Ranking nanobody variants against an eL8/eL30/eS12/Gadd45 domain protein

The target is a ribosomal protein eL8/eL30/eS12/Gadd45 domain-containing protein from Bacillota.

Target sequence: MSKRDKVLSLIGLAMKAGKCVSGETMTESETKSGKAKFVIVAGDASENTKKKFGDMCKFYKVPFCFYGDKDTLGHAMGKEFRASLAILDEGFADGIQRELKNREDIA

Starting nanobody, numbered sequentially along the chain: EVQVVESGGGLVQPGGSLRLSCAASGFSFDSDFVPIGWYRQAPGNQHERVAIILANGNIKYPDSVKGRFTISRDNAKNTGYLQMNSLKSEDTAVYYCAAKDWMKQPKAYWGQGTQVTVSS

Predicted starting complex, target first:
Amino acid sequence: MSKRDKVLSLIGLAMKAGKCVSGETMTESETKSGKAKFVIVAGDASENTKKKFGDMCKFYKVPFCFYGDKDTLGHAMGKEFRASLAILDEGFADGIQRELKNREDIA
Amino acid sequence: EVQVVESGGGLVQPGGSLRLSCAASGFSFDSDFVPIGWYRQAPGNQHERVAIILANGNIKYPDSVKGRFTISRDNAKNTGYLQMNSLKSEDTAVYYCAAKDWMKQPKAYWGQGTQVTVSS
């Protein structure tokens, strides 16, 4: 039974709308500038990457989550592997957070 | 270190009750992004979810336990609960707690399980 991932769908829509950047450099830049409204890091990102963005988002008070893996995040945005991304729009950020709160698949 | 630990299992007669606990350490249930689920596995079967409280607070049960099982959480004690009433022999299984903080952890954490046996 196929299951559509609404979080990935919203990431893709944000990318198409020009409201999402990806890659470590761009994600970092937008987090520090205050333009990032929500940051997502792949669950299989390196421990250094996870710590870097976790600490950075805590310091700059940007909402942050681990989600998916590098392949699925990249594919959702029409790109290859991506360990990190920033959502630049409050509407998309709020929508993604709402879908995370609705997730029934813990395991 | 992040972990969850179940307790409260045991032997009970049909029609009896048990209350399971799920204590978390290394992360807080007081986040808006932490679902808690209870799962069970009898020998030869796959894991079956018997209760979940979603991060938004919504609660779901399968028909097999609806009306008999109640999930709850006490965020101040960092503990989830599963109240099991009107127990039947088919409820015999190892029960597992699972939780995930979508904002802080890359994967779900499972307890080691607690045995529930419903037998005359």
């Amino acid at each position: 039974m196929s299951k559509r991932d609404k979080v990935l769908s919203l990431i893709g829509l944000a990318m198409k709308a020009g409201k999402c950047v990806s890659g470590e450099t761009m994600t970092e830049s937008e987090t520090k500038s205050g333009k990032a409204k929500f940051v997502i890091v792949a669950g299989d990102a390196s421990e250094n990457t996870k710590k870097k963005f976790g600490d950075m988002c805590k310091f700059y008070k940007v909402p942050f989550c681990f989600y998916g893996d590098k392949d699925t995040l990249g594919h959702a945005m029409g790109k290859e592997f991506r360990a990190s991304l920033a959502i630049l729009d409050e509407g998309f950020a709020d929508g993604i957070q709402r879908e995370l709160k609705n997730r029934e698949d813990i395991a | 270190e992040v972990q969850v630990v179940e307790s409260g299992g045991g032997l009970v007669q049909p029609g009896g009750s048990l209350r399971l606990s799920c204590a978390a350490s290394g992360f807080s249930f007081d986040s808006d992004f932490v679902p808690i689920g209870w799962y069970r596995q009898a020998p030869g079967n796959q894991h079956e979810r018997v209760a979940i409280i979603l991060a938004n607070g919504n609660i779901k049960y399968p028909d097999s336990v609806k009306g008999r099982f109640t999930i709850s959480r006490d965020n101040a004690k960092n503990t989830g609960y599963l109240q099991m009433n009107s127990l039947k022999s088919e409820d015999t299984a190892v029960y597992y707690c699972a939780a995930k903080d979508w904002m802080k952890q890359p994967k779900a954490y499972w307890g080691q399980g607690t045995q529930v046996t419903v037998s005359s």

Every structure and outcome here is a computed prediction, and none has been measured in the laboratory.

The first candidate changes the binder's tryptophan 102 to lysine. This CDR3 tryptophan rests against target Tyr67, Leu100 and Arg103. Predicted binding with the lysine worsens sharply, and the starting design remains the parent sequence, the one on which changes are made. No reliable complex emerges, plausibly because a flexible, charged chain cannot replace a broad ring against tyrosine and leucine.

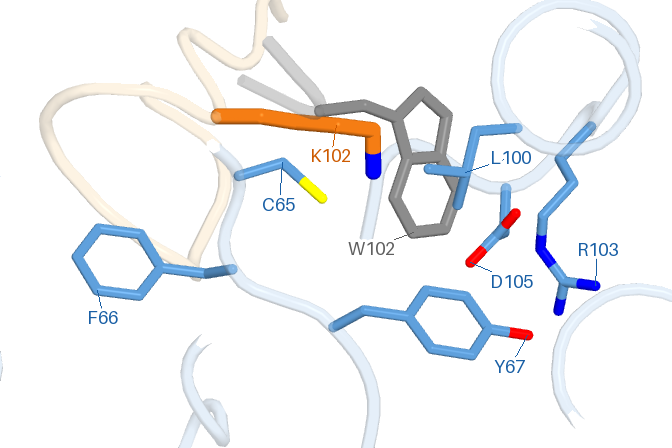
Tryptophan 102 to lysine near target Tyr67, Leu100 and Arg103, with the old side chain gray, the new one orange and target residues blue. Each close-up shows one of several predicted models, with close polar atoms joined by dashes; some don't hold up in repeat predictions, and the text doesn't count them.

The second candidate changes isoleucine 52 to valine in CDR2, where the isoleucine touches target Glu104 and Ile106. If this change is applied, binding is predicted to go up greatly, and the candidate becomes the parent sequence. Val52 touches only Glu104, while binder Met103 loses target Phe64 and binder Pro106 loses target Gly43. These lost contacts do not explain the gain.

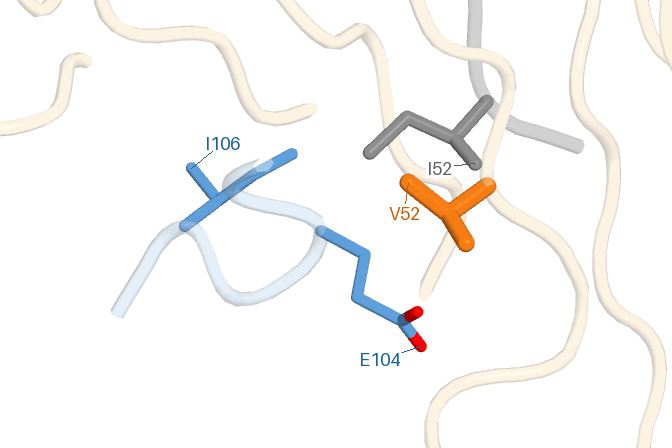
Isoleucine 52 to valine beside target Glu104 and Ile106.

The third candidate changes proline 35 to methionine in CDR1, and alanine 98 to tryptophan, glutamine 105 to valine and alanine 108 to tryptophan in CDR3. Pro35 and Ala108 lie against target Ile106, which Ala98 grazes, and Gln105 brushes target Phe66. When these changes go in, predicted affinity falls steeply, and they are dropped. The binder has no dependable placement. Two tryptophans may overcrowd Ile106, though no single change can be blamed.

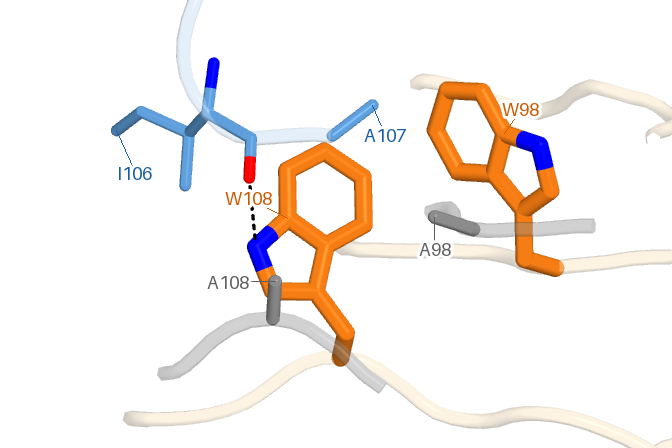
Alanines 98 and 108 to tryptophan near target Ile106 and Ala107.

The fourth candidate changes tryptophan 102 to tyrosine. In the parent sequence, the tryptophan contacts target Tyr67, Leu100, Arg103 and Asp105. The change greatly weakens predicted binding and is not kept. Tyr102 forms a backbone hydrogen bond with target Phe66 but retains only Tyr67 of the old partners, and binder Asp32 loses its salt bridge to target Lys101. In this background, the smaller ring seems to cover too little of the site.

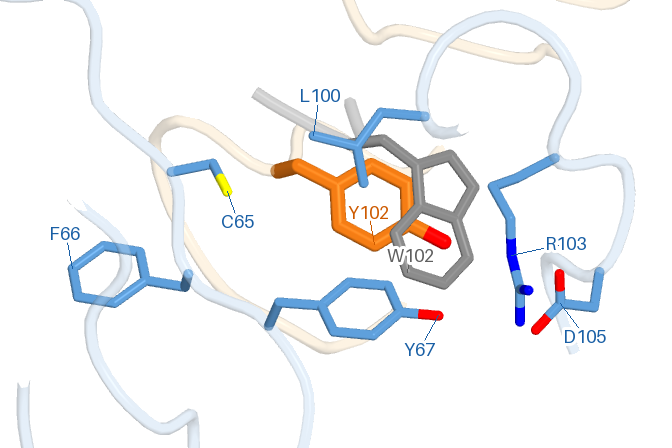
Tryptophan 102 to tyrosine among target Phe66, Tyr67, Leu100, Arg103 and Asp105.

The fifth candidate changes phenylalanine 33 to lysine in CDR1, and leucine 54 to isoleucine, asparagine 56 to proline and lysine 60 to glutamate in CDR2. Phe33 meets target Gln97, Leu100 and Lys101, and Leu54 meets target Asn102 and Glu104. Asn56 grazes that asparagine, and Lys60 forms a salt bridge with that glutamate. Modelled binding with this set worsens severely, so the parent sequence stands. No credible complex forms. Losing the ring and placing like charges together are both plausible causes.

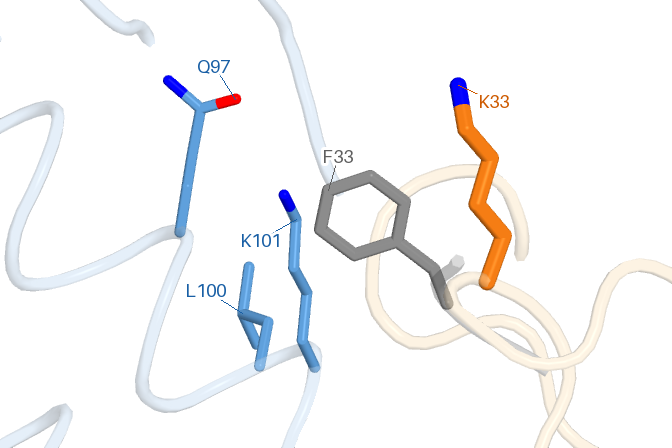
Phenylalanine 33 to lysine, overlaid on the parent structure, near target Gln97, Leu100 and Lys101.

The sixth candidate changes aspartate 32 to tryptophan in CDR1, replacing the salt-bridge partner of target Lys101. If this change is applied, binding is expected to drop sharply, and it is set aside. Trp32 lies instead against target Phe38, Pro63 and Gln97, while binder Val52 and Leu54 lose target Glu104 and Asn102, respectively. The new packing apparently fails to repay the lost charge pair and the shift in CDR2.

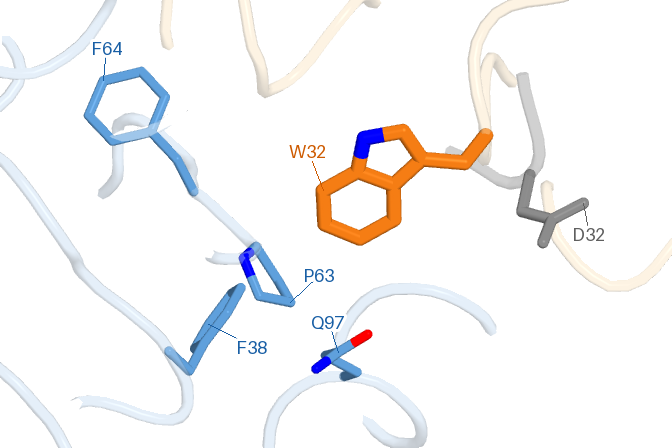
Aspartate 32 to tryptophan near target Phe38, Pro63 and Gln97, with the parent binder overlaid on the new structure.

The seventh candidate changes leucine 54 to isoleucine, alanine 98 to valine, glutamine 105 to aspartate and proline 106 to glutamate. Leu54 touches target Asn102 and Glu104, and Ala98 grazes target Ile106. Pro106 in CDR3 rests on target Phe66, which Gln105 brushes. When these changes go in, predicted affinity falls, and none is kept. Ile54 holds the same partners, Val98 meets target Ile106, Asp105 pairs with target Lys50, and Glu106 touches target Gly43, Phe66 and Tyr67. However, target Glu104 loses its salt bridge to binder Arg49 and its packing with binder Val52 and Lys60, which may outweigh those gains.

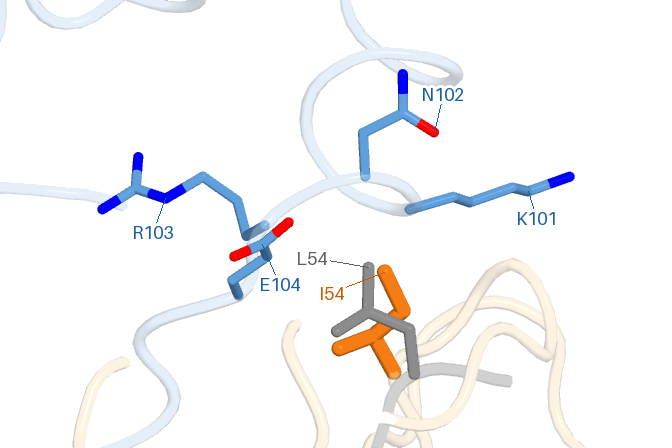
Leucine 54 to isoleucine beside target Asn102 and Glu104.

The eighth candidate changes lysine 100 to valine in CDR3, where the lysine only just reaches target Ile106. The change greatly weakens computed binding and is discarded. Val100 settles against Ile106, but binder Trp102 loses target Tyr67 and Leu100. A local hydrophobic gain seems to cost more valuable packing further along the loop.

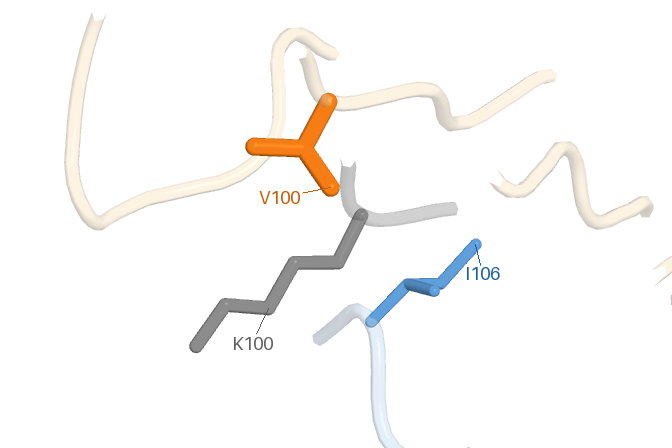
Lysine 100 to valine beside target Ile106.

The ninth candidate changes proline 35 to leucine, isoleucine 36 to proline, leucine 54 to isoleucine and alanine 98 to asparagine. Pro35 rests on target Ile106, which Ile36 and Ala98 skim, and Leu54 touches target Asn102 and Glu104. Predicted binding with this set worsens greatly, and the parent sequence stays. There is no trustworthy structure to inspect. Proline at 36 could distort the binder's backbone, but its effect cannot be separated from the others.

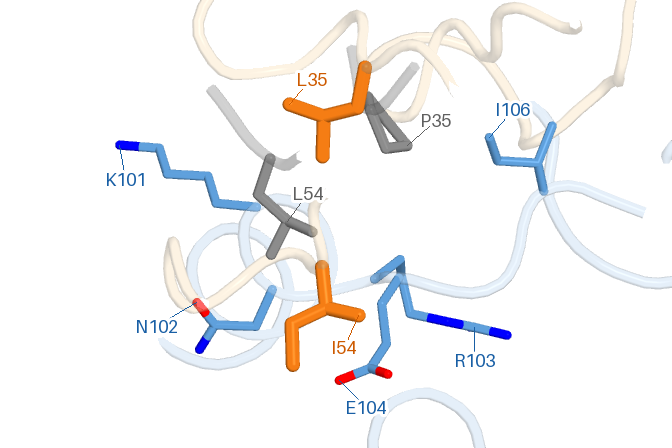
Leucine 54 to isoleucine and proline 35 to leucine, overlaid on the parent structure, near target Asn102, Glu104 and Ile106.

The tenth candidate changes aspartate 32 to glutamine, valine 52 back to isoleucine, lysine 100 to leucine and tryptophan 102 to tyrosine. Asp32 pairs with target Lys101, Val52 touches target Glu104, Lys100 grazes target Ile106, and Trp102 covers target Tyr67, Leu100, Arg103 and Asp105. If these changes are applied, binding is predicted to go up, and this becomes the parent sequence.

Gln32 now hydrogen bonds to target Gln97, and Ile52 and Leu100 of the binder both reach target Ile106. Tyr102 lies against target Tyr67 and Leu100, hydrogen bonds to target Arg103 and pairs backbones with target Phe66. Tyrosine alone fares far worse in the fourth candidate, and valine beats isoleucine in the second, so the value of these residues probably depends on their neighbors. The credit belongs to the whole set.

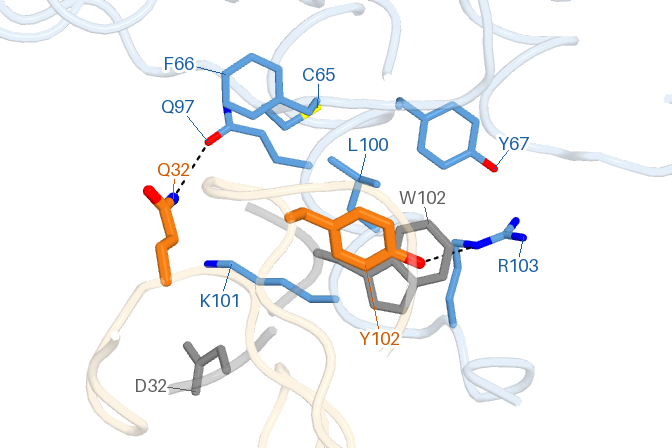
Tryptophan 102 to tyrosine and aspartate 32 to glutamine among target Phe66, Tyr67, Gln97, Leu100, Lys101 and Arg103.

The eleventh candidate changes phenylalanine 33 to tyrosine. The phenylalanine now sits among target Phe38, Gln97, Leu100 and Lys101. When tyrosine goes in, predicted affinity falls, so phenylalanine stays. Tyr33 hydrogen bonds to Gln97 but loses Phe38, and binder Gln32 gives up its own bond to Gln97. The change appears to trade one hydrogen bond for another while sacrificing aromatic packing.

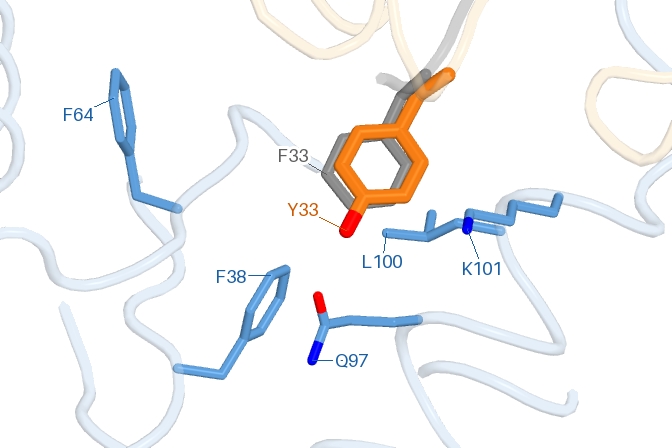
Phenylalanine 33 to tyrosine among target Phe38, Gln97, Leu100 and Lys101.

The twelfth candidate changes isoleucine 52 to phenylalanine, at the contact with target Glu104 and Ile106. The change weakens predicted binding and is not kept. Phe52 retains both partners, and binder Ala108 regains Ile106, so the contacts offer no clear explanation. The ring may simply fit less comfortably than a small branched chain.

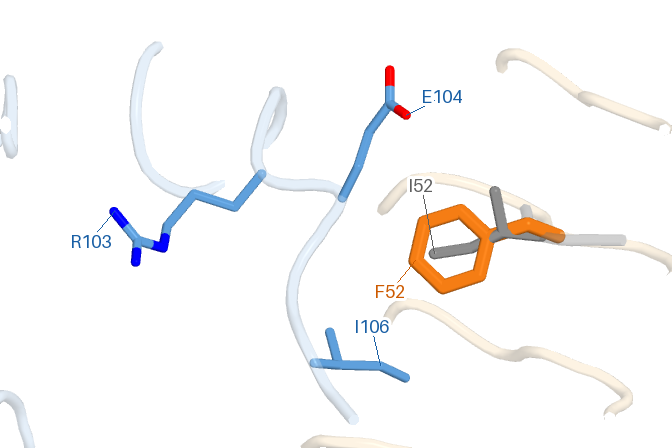
Isoleucine 52 to phenylalanine beside target Glu104 and Ile106.

The thirteenth candidate changes leucine 54 to tryptophan, where the leucine lies against target Asn102 and Glu104. Modelled binding with tryptophan worsens sharply, and leucine stays. The binder cannot be placed with confidence, which suggests that this part of CDR2 lacks room for so large a ring.

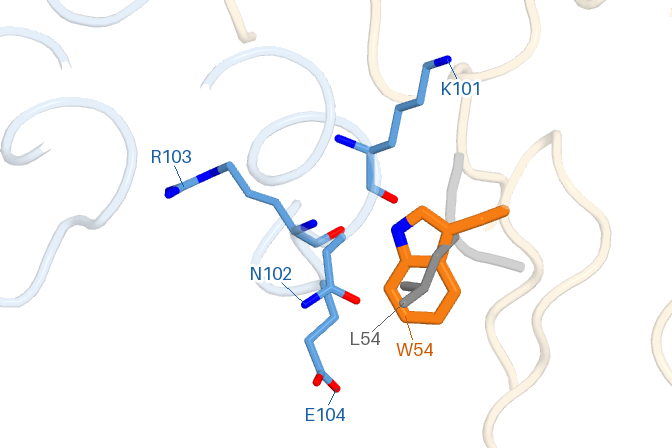
Leucine 54 to tryptophan, overlaid on the parent structure, near target Asn102 and Glu104.

The fourteenth candidate changes methionine 103 to isoleucine in CDR3, where the methionine leans on target Phe64. If this change is applied, binding is expected to fall steeply, so it is dropped. No reliable complex results. Both residues are hydrophobic, so shape is the likely issue: methionine can bend along an aromatic ring, whereas isoleucine is shorter and branches close to the backbone.

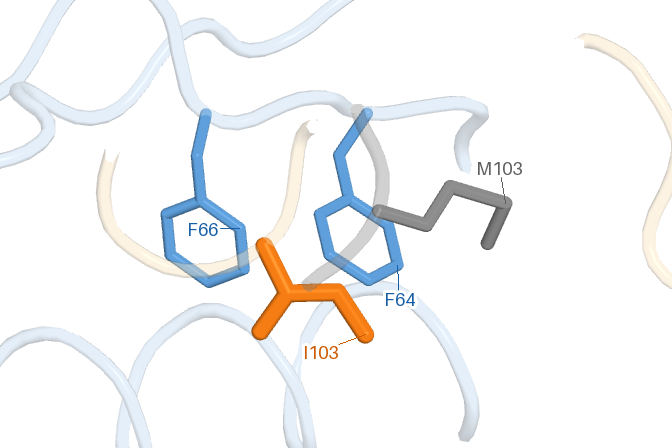
Methionine 103 to isoleucine, overlaid on the parent structure, near target Phe64 and Phe66.

The fifteenth candidate changes lysine 60 to proline. The lysine lies along target Glu104 and forms a salt bridge with it. When proline goes in, predicted affinity falls greatly, and lysine is retained. The binding geometry becomes uncertain. Proline removes both the positive charge and a backbone hydrogen bond donor, and either loss could matter.

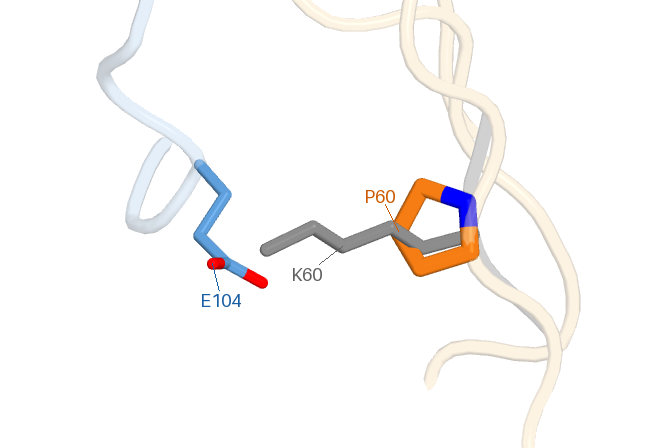
Lysine 60 to proline, overlaid on the parent structure, beside target Glu104.

The sixteenth candidate changes tyrosine 102 to isoleucine. The tyrosine touches target Tyr67 and Leu100 and hydrogen bonds with target Phe66 and Arg103. The change severely weakens computed binding and is discarded. Ile102 merely skims target Cys65 and Phe66, and binder Phe33 loses target Phe38 and Leu100. A ring at 102 probably helps seat CDR1 as well as filling its own site.

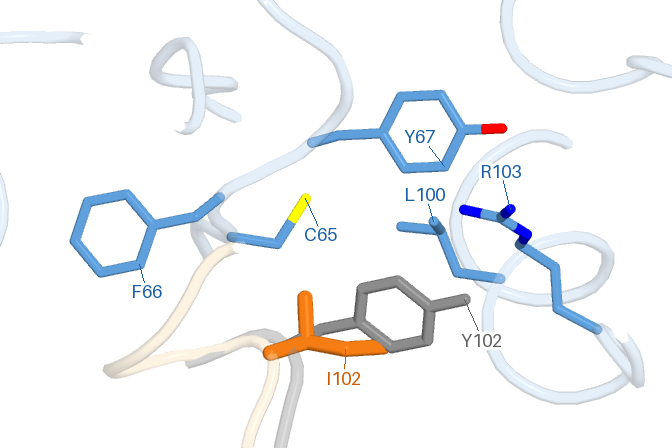
Tyrosine 102 to isoleucine among target Cys65, Phe66, Tyr67, Leu100 and Arg103.

The seventeenth candidate changes proline 35 to leucine, where the proline rests on target Ile106. Predicted binding with leucine improves, and the change is kept. Leu35 reaches both Glu104 and Ile106 of the target, and binder Tyr39 and Ala108 also close in on Ile106. The longer side chain seems to complete a hydrophobic cluster. The same change is present in the ninth candidate, showing that a losing combination can contain a change that helps in another setting.

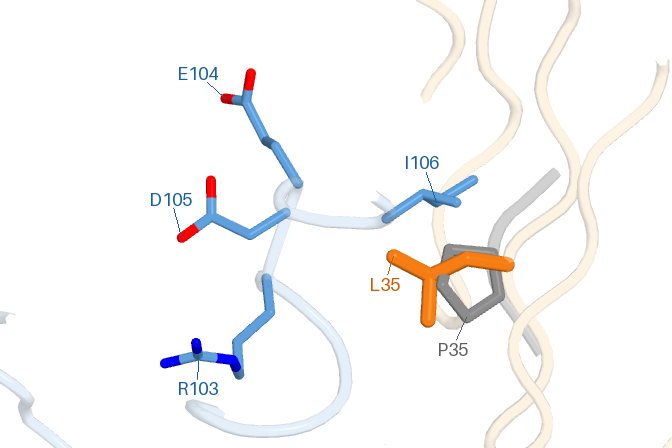
Proline 35 to leucine beside target Glu104 and Ile106.

This candidate is the best overall and is predicted to bind far better than the start. It differs from the start at Gln32, Leu35, Leu100 and Tyr102.

Final sequence: EVQVVESGGGLVQPGGSLRLSCAASGFSFDSQFVLIGWYRQAPGNQHERVAIILANGNIKYPDSVKGRFTISRDNAKNTGYLQMNSLKSEDTAVYYCAALDYMKQPKAYWGQGTQVTVSS

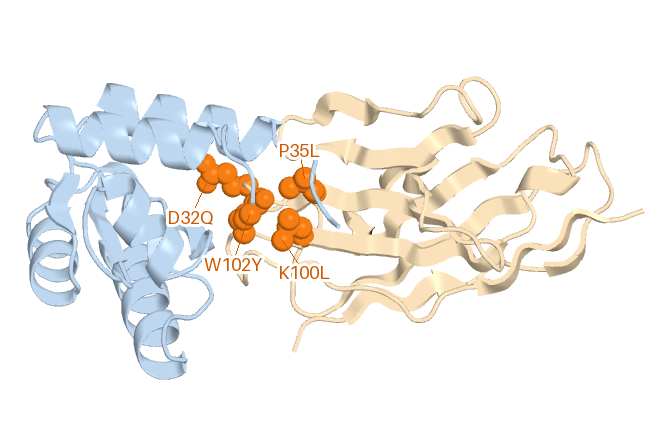
The final complex, with the target pale blue, the binder pale orange and side chains that differ from the start as orange spheres.

The predictions favor a binder that grips both the target strand from Phe64 to Tyr67 and the helix end and tail from Gln97 to Ala107. Against the strand and helix, they favor phenylalanine at binder position 33, flexible methionine at 103 and an aromatic ring at 102. Tyrosine is favored there only in the set that also brings Gln32, Ile52 and Leu100. Binder Ala55 and Asn56 add backbone hydrogen bonds to target Lys101.

Along the tail, the predictions favor positive charges at binder Arg49 and Lys60 to meet target Glu104, and medium-sized aliphatic side chains at 35, 52 and 54 to cover target Asn102, Glu104 and Ile106. They disfavor bulky rings at binder positions 32, 52 and 54, an added hydroxyl at 33, proline at 60, lysine or isoleucine at 102, and isoleucine at 103. They also disfavor a new contact, such as that of valine at 100, when it comes at the expense of the aromatic packing or the salt bridges.